Redesigning a minibinder against a Bacteroides NigD-like protein

A tyrosine set between a valine and a proline marks this site on the NigD-like protein from Bacteroides. Its loop carries a second tyrosine, and nearby lie a lysine, an arginine and a patch of strands bearing a third. The binder is a helical miniprotein of 64 residues. All structures and binding effects described here come from computation, not from experiment.

Target sequence: MRLKALYIILIFLSFISCTGEENSYVYPSVKLEFISAQTNASGKIISLTTDKDATYTVEKDRTDSKLSANALQRIVCNYIATEPADNSQNASAVIYSLIKAVSPTPVKLASGAQMKTDPVDIQSVWLSGRYINMTLQVMLQSKTHLFHFIETNTTIKNGVPSINLTLYHDKNDDVEAYTKIAYLSVPLDKYIQQYPNGFNVSMSIQTFNDGVKTYTFTYPSSII

Starting binder: MTFEEALRKVFEGMPEILRERLEELIKNKGTIEDYEQFAKDVEGEERFKLLALLDQKEEHDNKK

The predicted pose of the binder on its target:
Amino acid sequence: MRLKALYIILIFLSFISCTGEENSYVYPSVKLEFISAQTNASGKIISLTTDKDATYTVEKDRTDSKLSANALQRIVCNYIATEPADNSQNASAVIYSLIKAVSPTPVKLASGAQMKTDPVDIQSVWLSGRYINMTLQVMLQSKTHLFHFIETNTTIKNGVPSINLTLYHDKNDDVEAYTKIAYLSVPLDKYIQQYPNGFNVSMSIQTFNDGVKTYTFTYPSSII
Amino acid sequence: MTFEEALRKVFEGMPEILRERLEELIKNKGTIEDYEQFAKDVEGEERFKLLALLDQKEEHDNKK
């Protein structure tokens, strides 16, 4: 009687152990996200930093991307973060796709240079941590388009700086044959350093049919 | 959930031809390499979700 009961208990424990591992899969949540990628000396991505300052160690990069060495670069990627194996480890991520974002530091137009505002259409523009992220619809065929963020003026109103940026776009006489999405990200780091008590920033964008659109943000964000 | 349940959930909104190819792989007990080859024919977010599940499966298989 006791031997049969022990045998049944052992069989029951074995079945529980086997089924536990087969049910351990998690439905993936994958989003396309603007993010900062740190590279090593060989140009491999070793960490990701979100716009909310969360940092992930890159466990695997399925794209095998090689970027500029020893640099922090703006990208748009699909990734999955995983929980650490123990509490002595950072959170980790696996990268599944990568697109380079256009992210030059804002500059003033060089003396004698011509401002170029060839039109785009706007999909989205938003403040995200220390960046203004944008997705733009660009009409192109084969030529390289040049983008910059031009600081057109800065004013101070009631002690608050107001920085006005304009999107520089030179289509280089390209044919407007079809539409692609361009990913752009305006780093605000120099303004954050220069104006530690906050600032307003605007981005003005020439459109095909709706004139110039201006987006205005307050940094730090008033949304808590 | 099981590997097969997660795969079916990823593909539930996909065209029927892709769902049928998935069910064939499941029935024939396809290898990770077979699923990776299939992933080349899947576009968009579902491709990346499939690859993420294959990473989970590889981790489970390496525990054995």
């Amino acid at each position: 009687m006791r031997l049969k009961a022990l045998y049944i208990i052992l069989i029951f424990l074995s079945f529980i152990s086997c089924t536990g591992e087969e049910n351990s899969y998690v439905y993936p949540s994958v989003k396309l996200e603007f993010i900062s990628a740190q590279t090593n000396a060989s140009g491999k991505i070793i960490s990701l930093t979100t716009d909310k300052d969360a940092t992930y160690t890159v466990e695997k990069d399925r794209t095998d991307s090689k970027l500029s060495a020893n640099a922090l670069q703006r990208i748009v990627c699909n990734y999955i973060a995983t929980e650490p194996a123990d509490n002595s480890q950072n959170a980790s991520a696996v990268i599944y796709s990568l697109i380079k974002a256009v992210s030059p530091t804002p500059v003033k137009l060089a003396s004698g240079a011509q401002m170029k505002t060839d039109p785009v259409d706007i999909q989205s523009v938003w403040l995200s941590g220390r960046y203004i992220n944008m997705t733009l619809q660009v009409m192109l065929q084969s030529k390289t388009h040049l983008f910059h963020f031009i600081e057109t003026n800065t004013t101070i109103k009631n002690g608050v700086p107001s920085i006005n940026l304009t999107l520089y776009h030179d289509k280089n006489d390209d044919v407007e044959a079809y539409t692609k999405i361009a990913y752009l990200s305006v780093p605000l780091d120099k303004y954050i350093q220069q104006y530690p008590n906050g600032f307003n920033v605007s981005m003005s964008i020439q459109t095909f049919n709706d004139g110039v659109k201006t987006y205005t943000f307050t940094y730090p964000s008033s949304i808590i | 959930m099981t590997f097969e349940e997660a795969l079916r959930k990823v593909f539930e909104g996909m065209p029927e031809i892709l769902r049928e190819r998935l069910e064939e792989l499941i029935k024939n007990k396809g290898t990770i390499e077979d699923y990776e080859q299939f992933a080349k024919d899947v576009e968009g977010e579902e491709r990346f979700k499939l690859l993420a599940l294959l990473d989970q499966k590889e981790e489970h298989d390496n525990k054995k």

The binder initially meets the target's Tyr25 and Tyr27 with its N-terminus and its first and fourth helices. The fourth helix also reaches the target's Pro28, Lys60, Arg62 and, on the strands, Asn78 and Tyr96. Each mutant is made from the best design so far and compared with it.

The first mutant has leucine in place of the binder's Val10, arginine in place of Glu58 and phenylalanine in place of His60, and predicted binding is essentially unchanged. The binder sits differently, with Leu10 off the target's Tyr27 and Arg58 lacking the glutamate's salt bridge to Lys60. Phe60 still touches Tyr25 but cannot make the histidine's hydrogen bond to Ser24. The edits are not kept.

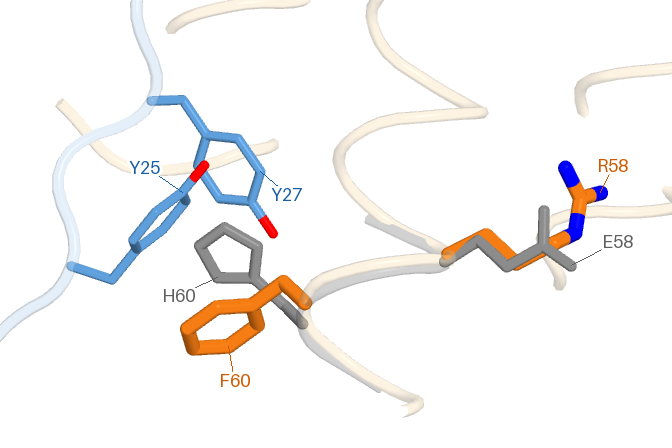
Phenylalanine in place of His60 and arginine in place of Glu58, with the old binder laid onto the new pose, old side chains gray, new ones orange and the target's Tyr25 and Tyr27 blue. Only one of the repeated predictions is pictured each time, with dashes for its possible hydrogen bonds; the discussion ignores those that don't recur across predictions.

Leucine in place of Val10 and phenylalanine in place of His60, now with arginine in place of Lys63, give a predicted loss. Leu10 stays against the target's Tyr27, Phe60 only grazes Tyr25, and position 63 has no lasting contact either way. The binder's Met1 and Lys49 lose hydrogen bonds to Tyr25 and Tyr27 respectively, although Ala6 gains contacts with both. No single edit can be blamed, and the starting design stands.

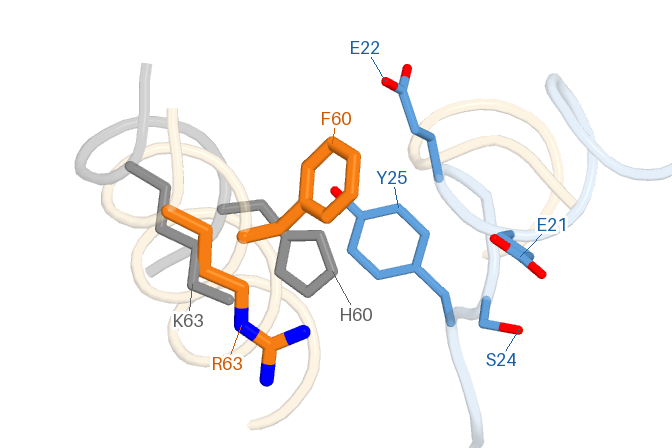
Phenylalanine in place of His60 and arginine in place of Lys63, with the target's Glu22, Ser24 and Tyr25.

With alanine in place of Phe48, in the fourth helix, the binder is predicted to bind more tightly. The phenylalanine lay against the target's Asn78, Tyr96 and Ser97, whereas alanine keeps Asn78 and Tyr96 and trades Ser97 for Val30. Perhaps the ring was too bulky for the helix to settle on the strands. The gain comes even though the binder's Glu58 loses its salt bridge, and this becomes the best design so far.

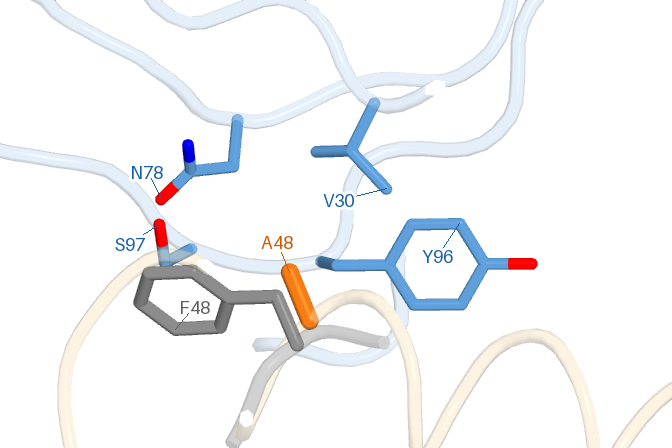
Alanine in place of Phe48, with the target's Val30, Asn78, Tyr96 and Ser97.

Threonine in place of Phe3, in the first helix, brings a large predicted loss and is dropped. A hydrogen bond to the target's Tyr25 replaces the contact between the two rings, and the binder's Met1 loses its backbone pairing with that tyrosine. The phenylalanine probably helps seat the N-terminus on the loop, a job a small polar side chain does poorly.

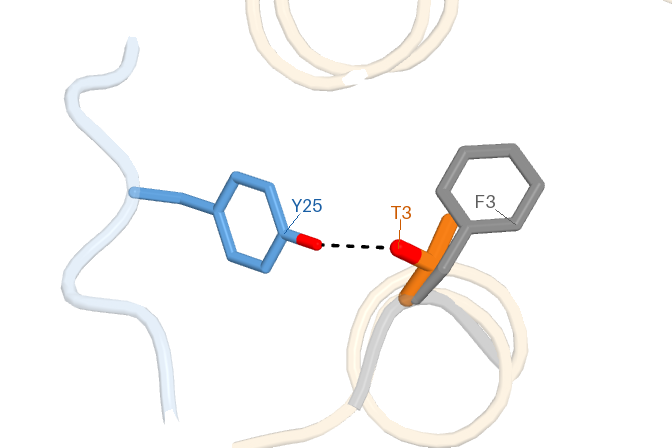
Threonine in place of Phe3 beside the target's Tyr25, with the old binder laid onto the new pose.

The mutant with phenylalanine in place of Lys9 is predicted to bind more weakly, so the lysine stays. Both side chains rest against the target's Tyr27 from the first helix, and the contacts do not explain the difference.

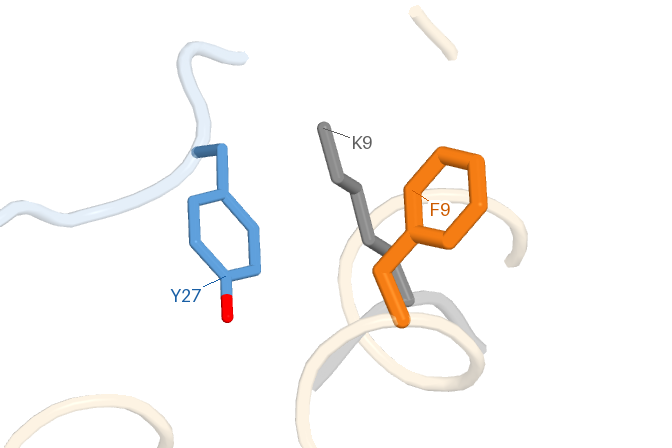
Phenylalanine in place of Lys9, next to the target's Tyr27.

Asparagine in place of Asp55, in the fourth helix, causes a large predicted loss. The aspartate forms salt bridges with the target's Lys60 and Arg62 and a hydrogen bond with Tyr96. Asparagine still touches Arg62 and bonds to the backbone of Tyr96, but the salt bridges vanish and the binder adopts another pose. Since the two side chains are nearly the same size, the charge is probably what matters. Asp55 is retained.

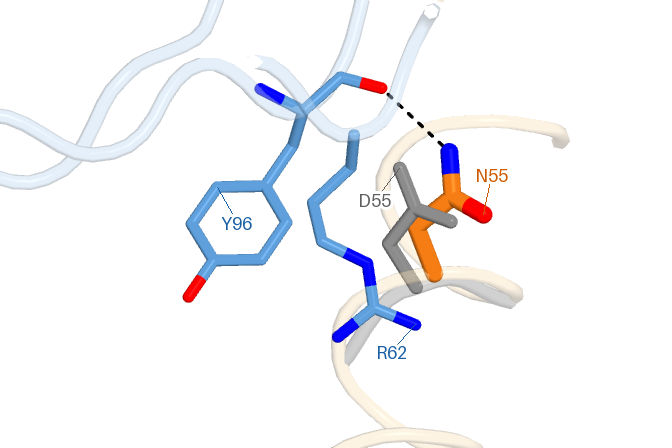
Asparagine in place of Asp55, with the target's Arg62 and Tyr96 and the old binder laid onto the new pose.

Next come isoleucine in place of Ala6, isoleucine in place of Val10 and leucine in place of Lys49, together a predicted gain. Ala6 only brushed the target's Tyr27, while Ile6 spans Tyr25, Val26 and Tyr27, and Ile10 maintains the valine's contact with Tyr27. Leu49 gives up the lysine's hydrogen bond to Tyr27 but still lies against that ring, Pro28 and Val30. Fuller nonpolar cover of this loop is a plausible reason, though the credit cannot be divided. All three edits enter the best design so far.

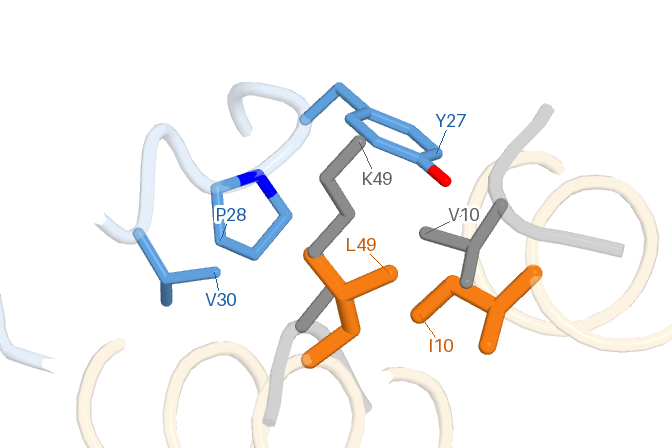
Leucine in place of Lys49 and isoleucine in place of Val10, with the target's Tyr27, Pro28 and Val30.

Valine in place of Thr2 leaves predicted binding about where it was and is not adopted. The threonine, in the binder's N-terminal loop, leans on the target's Glu22, while valine merely skims Glu22 and Asn23.

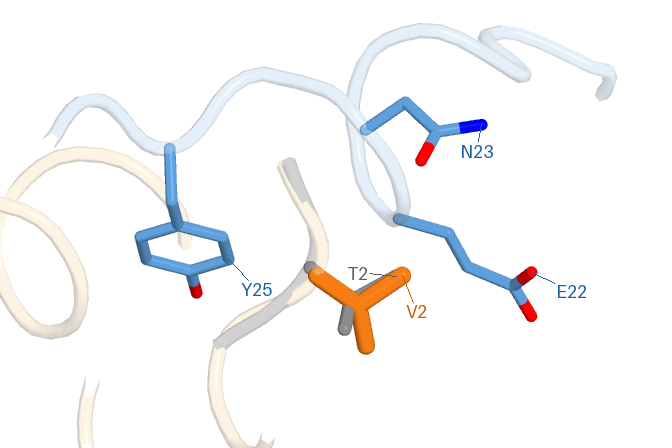
Valine in place of Thr2, near the target's Glu22, Asn23 and Tyr25.

Aspartate in place of Thr2 likewise makes no real predicted difference. It has only glancing contact with the target's Asn23 and Tyr25. With nonpolar and acidic replacements both tolerated, this side chain seems to contribute little, and threonine remains.

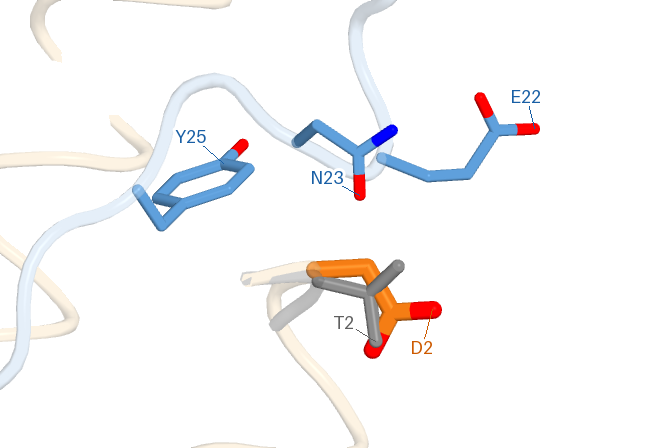
Aspartate in place of Thr2, near the target's Glu22, Asn23 and Tyr25.

With phenylalanine in place of Asp55, the binder is predicted to bind far more weakly. The ring lies against the target's Arg62 and Tyr96 but offers neither salt bridges nor a hydrogen bond. The binder shifts and its Glu58 pairs with Arg62, apparently a poor substitute. The edit is discarded.

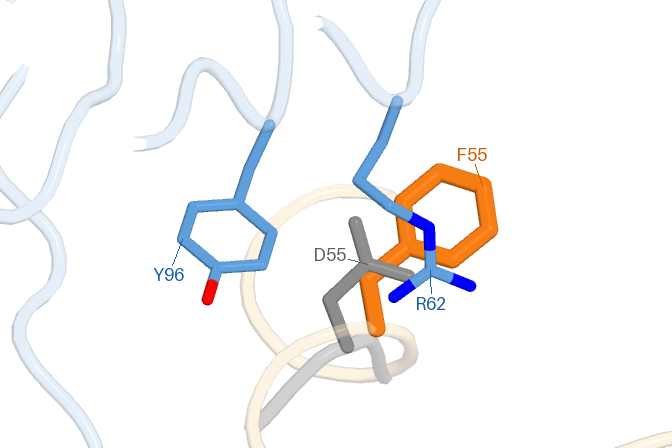
Phenylalanine in place of Asp55, with the target's Arg62 and Tyr96 and the old binder laid onto the new pose.

Leucine in place of Ile6 is neutral for predicted binding, and isoleucine stays. Both touch the target's Tyr25, Val26 and Tyr27, suggesting that exact branching matters little here.

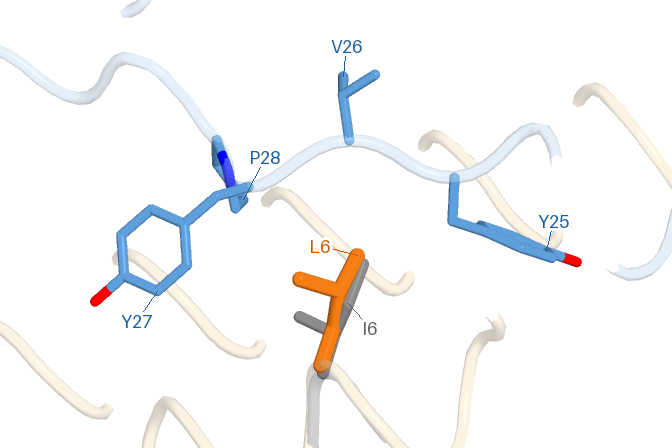
Leucine in place of Ile6, along the target's Tyr25, Val26, Tyr27 and Pro28.

Putting leucine in place of Asp55 produces a large predicted loss, and the mutant is set aside. Of the aspartate's partners on the target, leucine retains only Tyr96. The binder moves, drawing Ala48 away from Asn78 and Ala52 away from Tyr96, while Glu58 again picks up Arg62. Amide, aromatic and aliphatic replacements all lack the negative charge, the likeliest common cause.

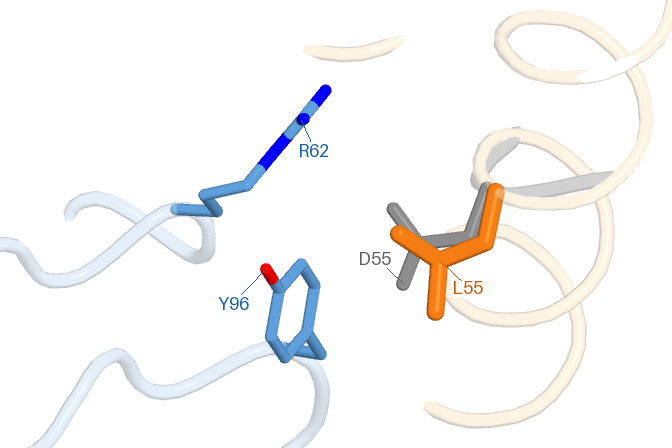
Leucine in place of Asp55, with the target's Arg62 and Tyr96 and the old binder laid onto the new pose.

Glutamine in place of Glu58 has no appreciable predicted effect and is not kept. By now the glutamate hardly reaches the target's Lys60, and glutamine finds no stable partner. Unlike the charge one turn back along the helix, this one appears dispensable.

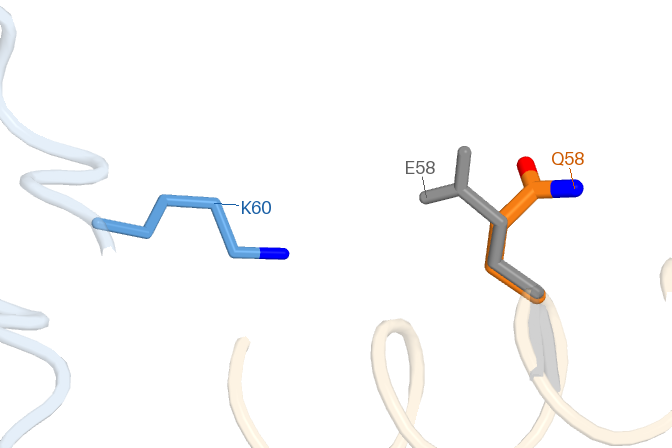
Glutamine in place of Glu58, near the target's Lys60.

Predicted binding holds steady with valine in place of Lys9, which is also passed over. Valine preserves the contact with the target's Tyr27, so the positive charge seems unnecessary. The earlier loss with phenylalanine may therefore reflect its bulk or shape, though that edit was made before Ile6, Ile10 and Leu49 arrived.

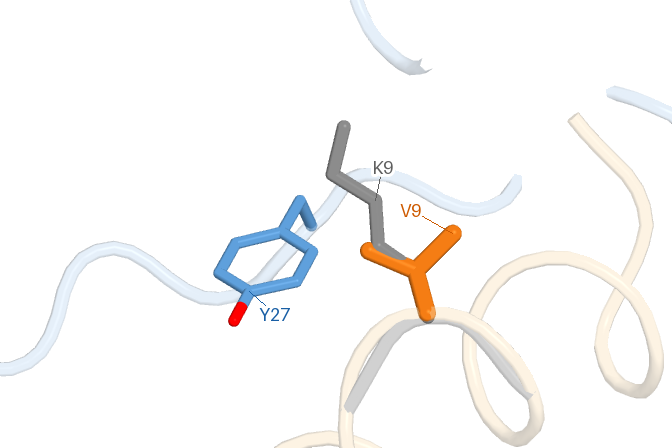
Valine in place of Lys9 beside the target's Tyr27, with the old binder laid onto the new pose.

Methionine in place of Lys57 gives much the same predicted binding, and lysine is retained. Either side chain lies along the target's Tyr25 from the fourth helix, presumably needing only its hydrocarbon portion to do so.

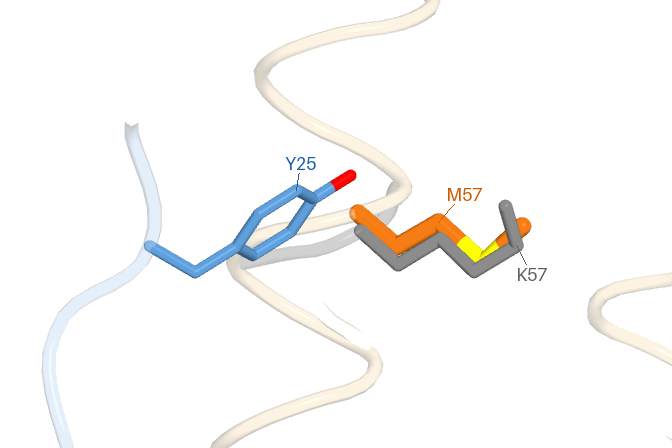
Methionine in place of Lys57, beside the target's Tyr25.

Arginine in place of Leu51 results in a predicted loss. Like the leucine, it contacts the target's Arg62 and Tyr96, and its backbone adds a hydrogen bond to Arg62. However, it also brings a positive charge close to that arginine, and repulsion probably outweighs the new bond. Leu51 stays.

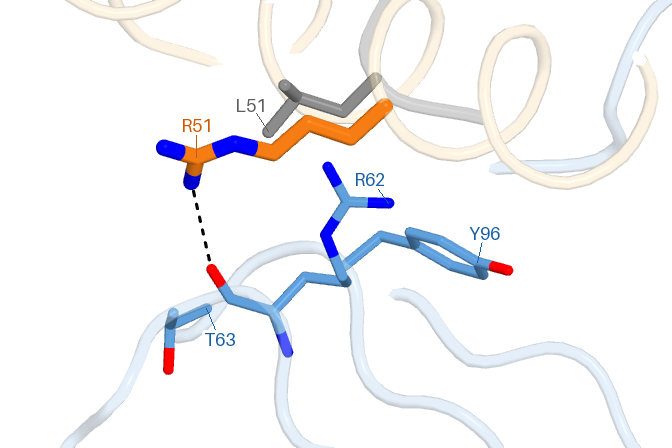
Arginine in place of Leu51, with the target's Arg62, Thr63 and Tyr96.

The mutant with glutamine in place of Ala52 is predicted to bind more tightly and is kept. Alanine touched the target's Pro28 and Tyr96. Glutamine keeps both, extends to Ile80, and hydrogen bonds to Asn78 and the backbone of Ser29. It seems to fill the space between loop and strands while finding polar partners on each side. The binder's Ile6 and Ile10 also come against Pro28, and Glu45 against Val30, while Ala48 leaves Asn78.

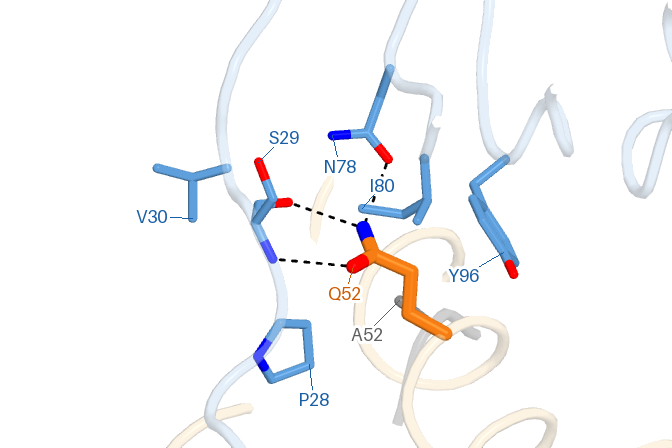
Glutamine in place of Ala52, with the target's Pro28, Ser29, Val30, Asn78, Ile80 and Tyr96.

That mutant is the best design overall, carrying Ile6, Ile10, Ala48, Leu49 and Gln52. It shows a large predicted gain over the start, and its interface is modelled with confidence.

Final binder: MTFEEILRKIFEGMPEILRERLEELIKNKGTIEDYEQFAKDVEGEERALLLQLLDQKEEHDNKK

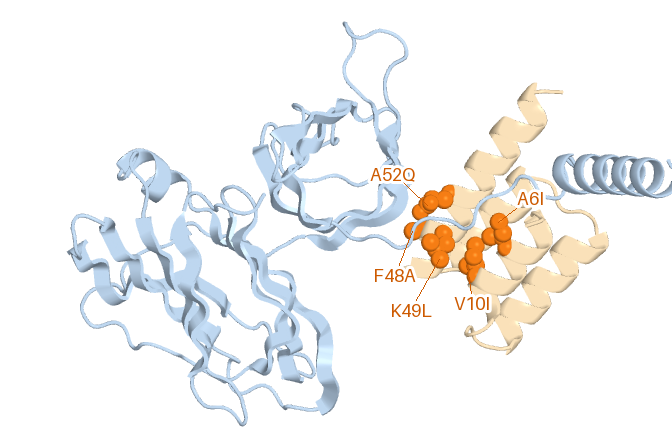
The whole final complex, with the target pale blue, the binder pale orange and side chains that differ from the start as orange spheres.

For this target, the predictions favor a binder that covers the tyrosine loop with nonpolar side chains and meets Lys60 and Arg62 with a negative charge. On the loop, that means the binder's Phe3 against Tyr25, isoleucine or leucine at position 6, and Ile10 and Leu49 around Tyr27 and Pro28, though the edits to Ile6, Ile10 and Leu49 were favored only as a group. In the fourth helix, it means aspartate at 55, leucine at 51, a small residue at 48, and glutamine at 52 linking the target's loop to its strands. Binder positions 2, 57 and 58 tolerate the replacements tried. The predictions argue most strongly against removing the charge of Asp55 or swapping Phe3 for a small polar residue, and also against phenylalanine at 9 or 48 and a positive charge at 51, beside the target's Arg62.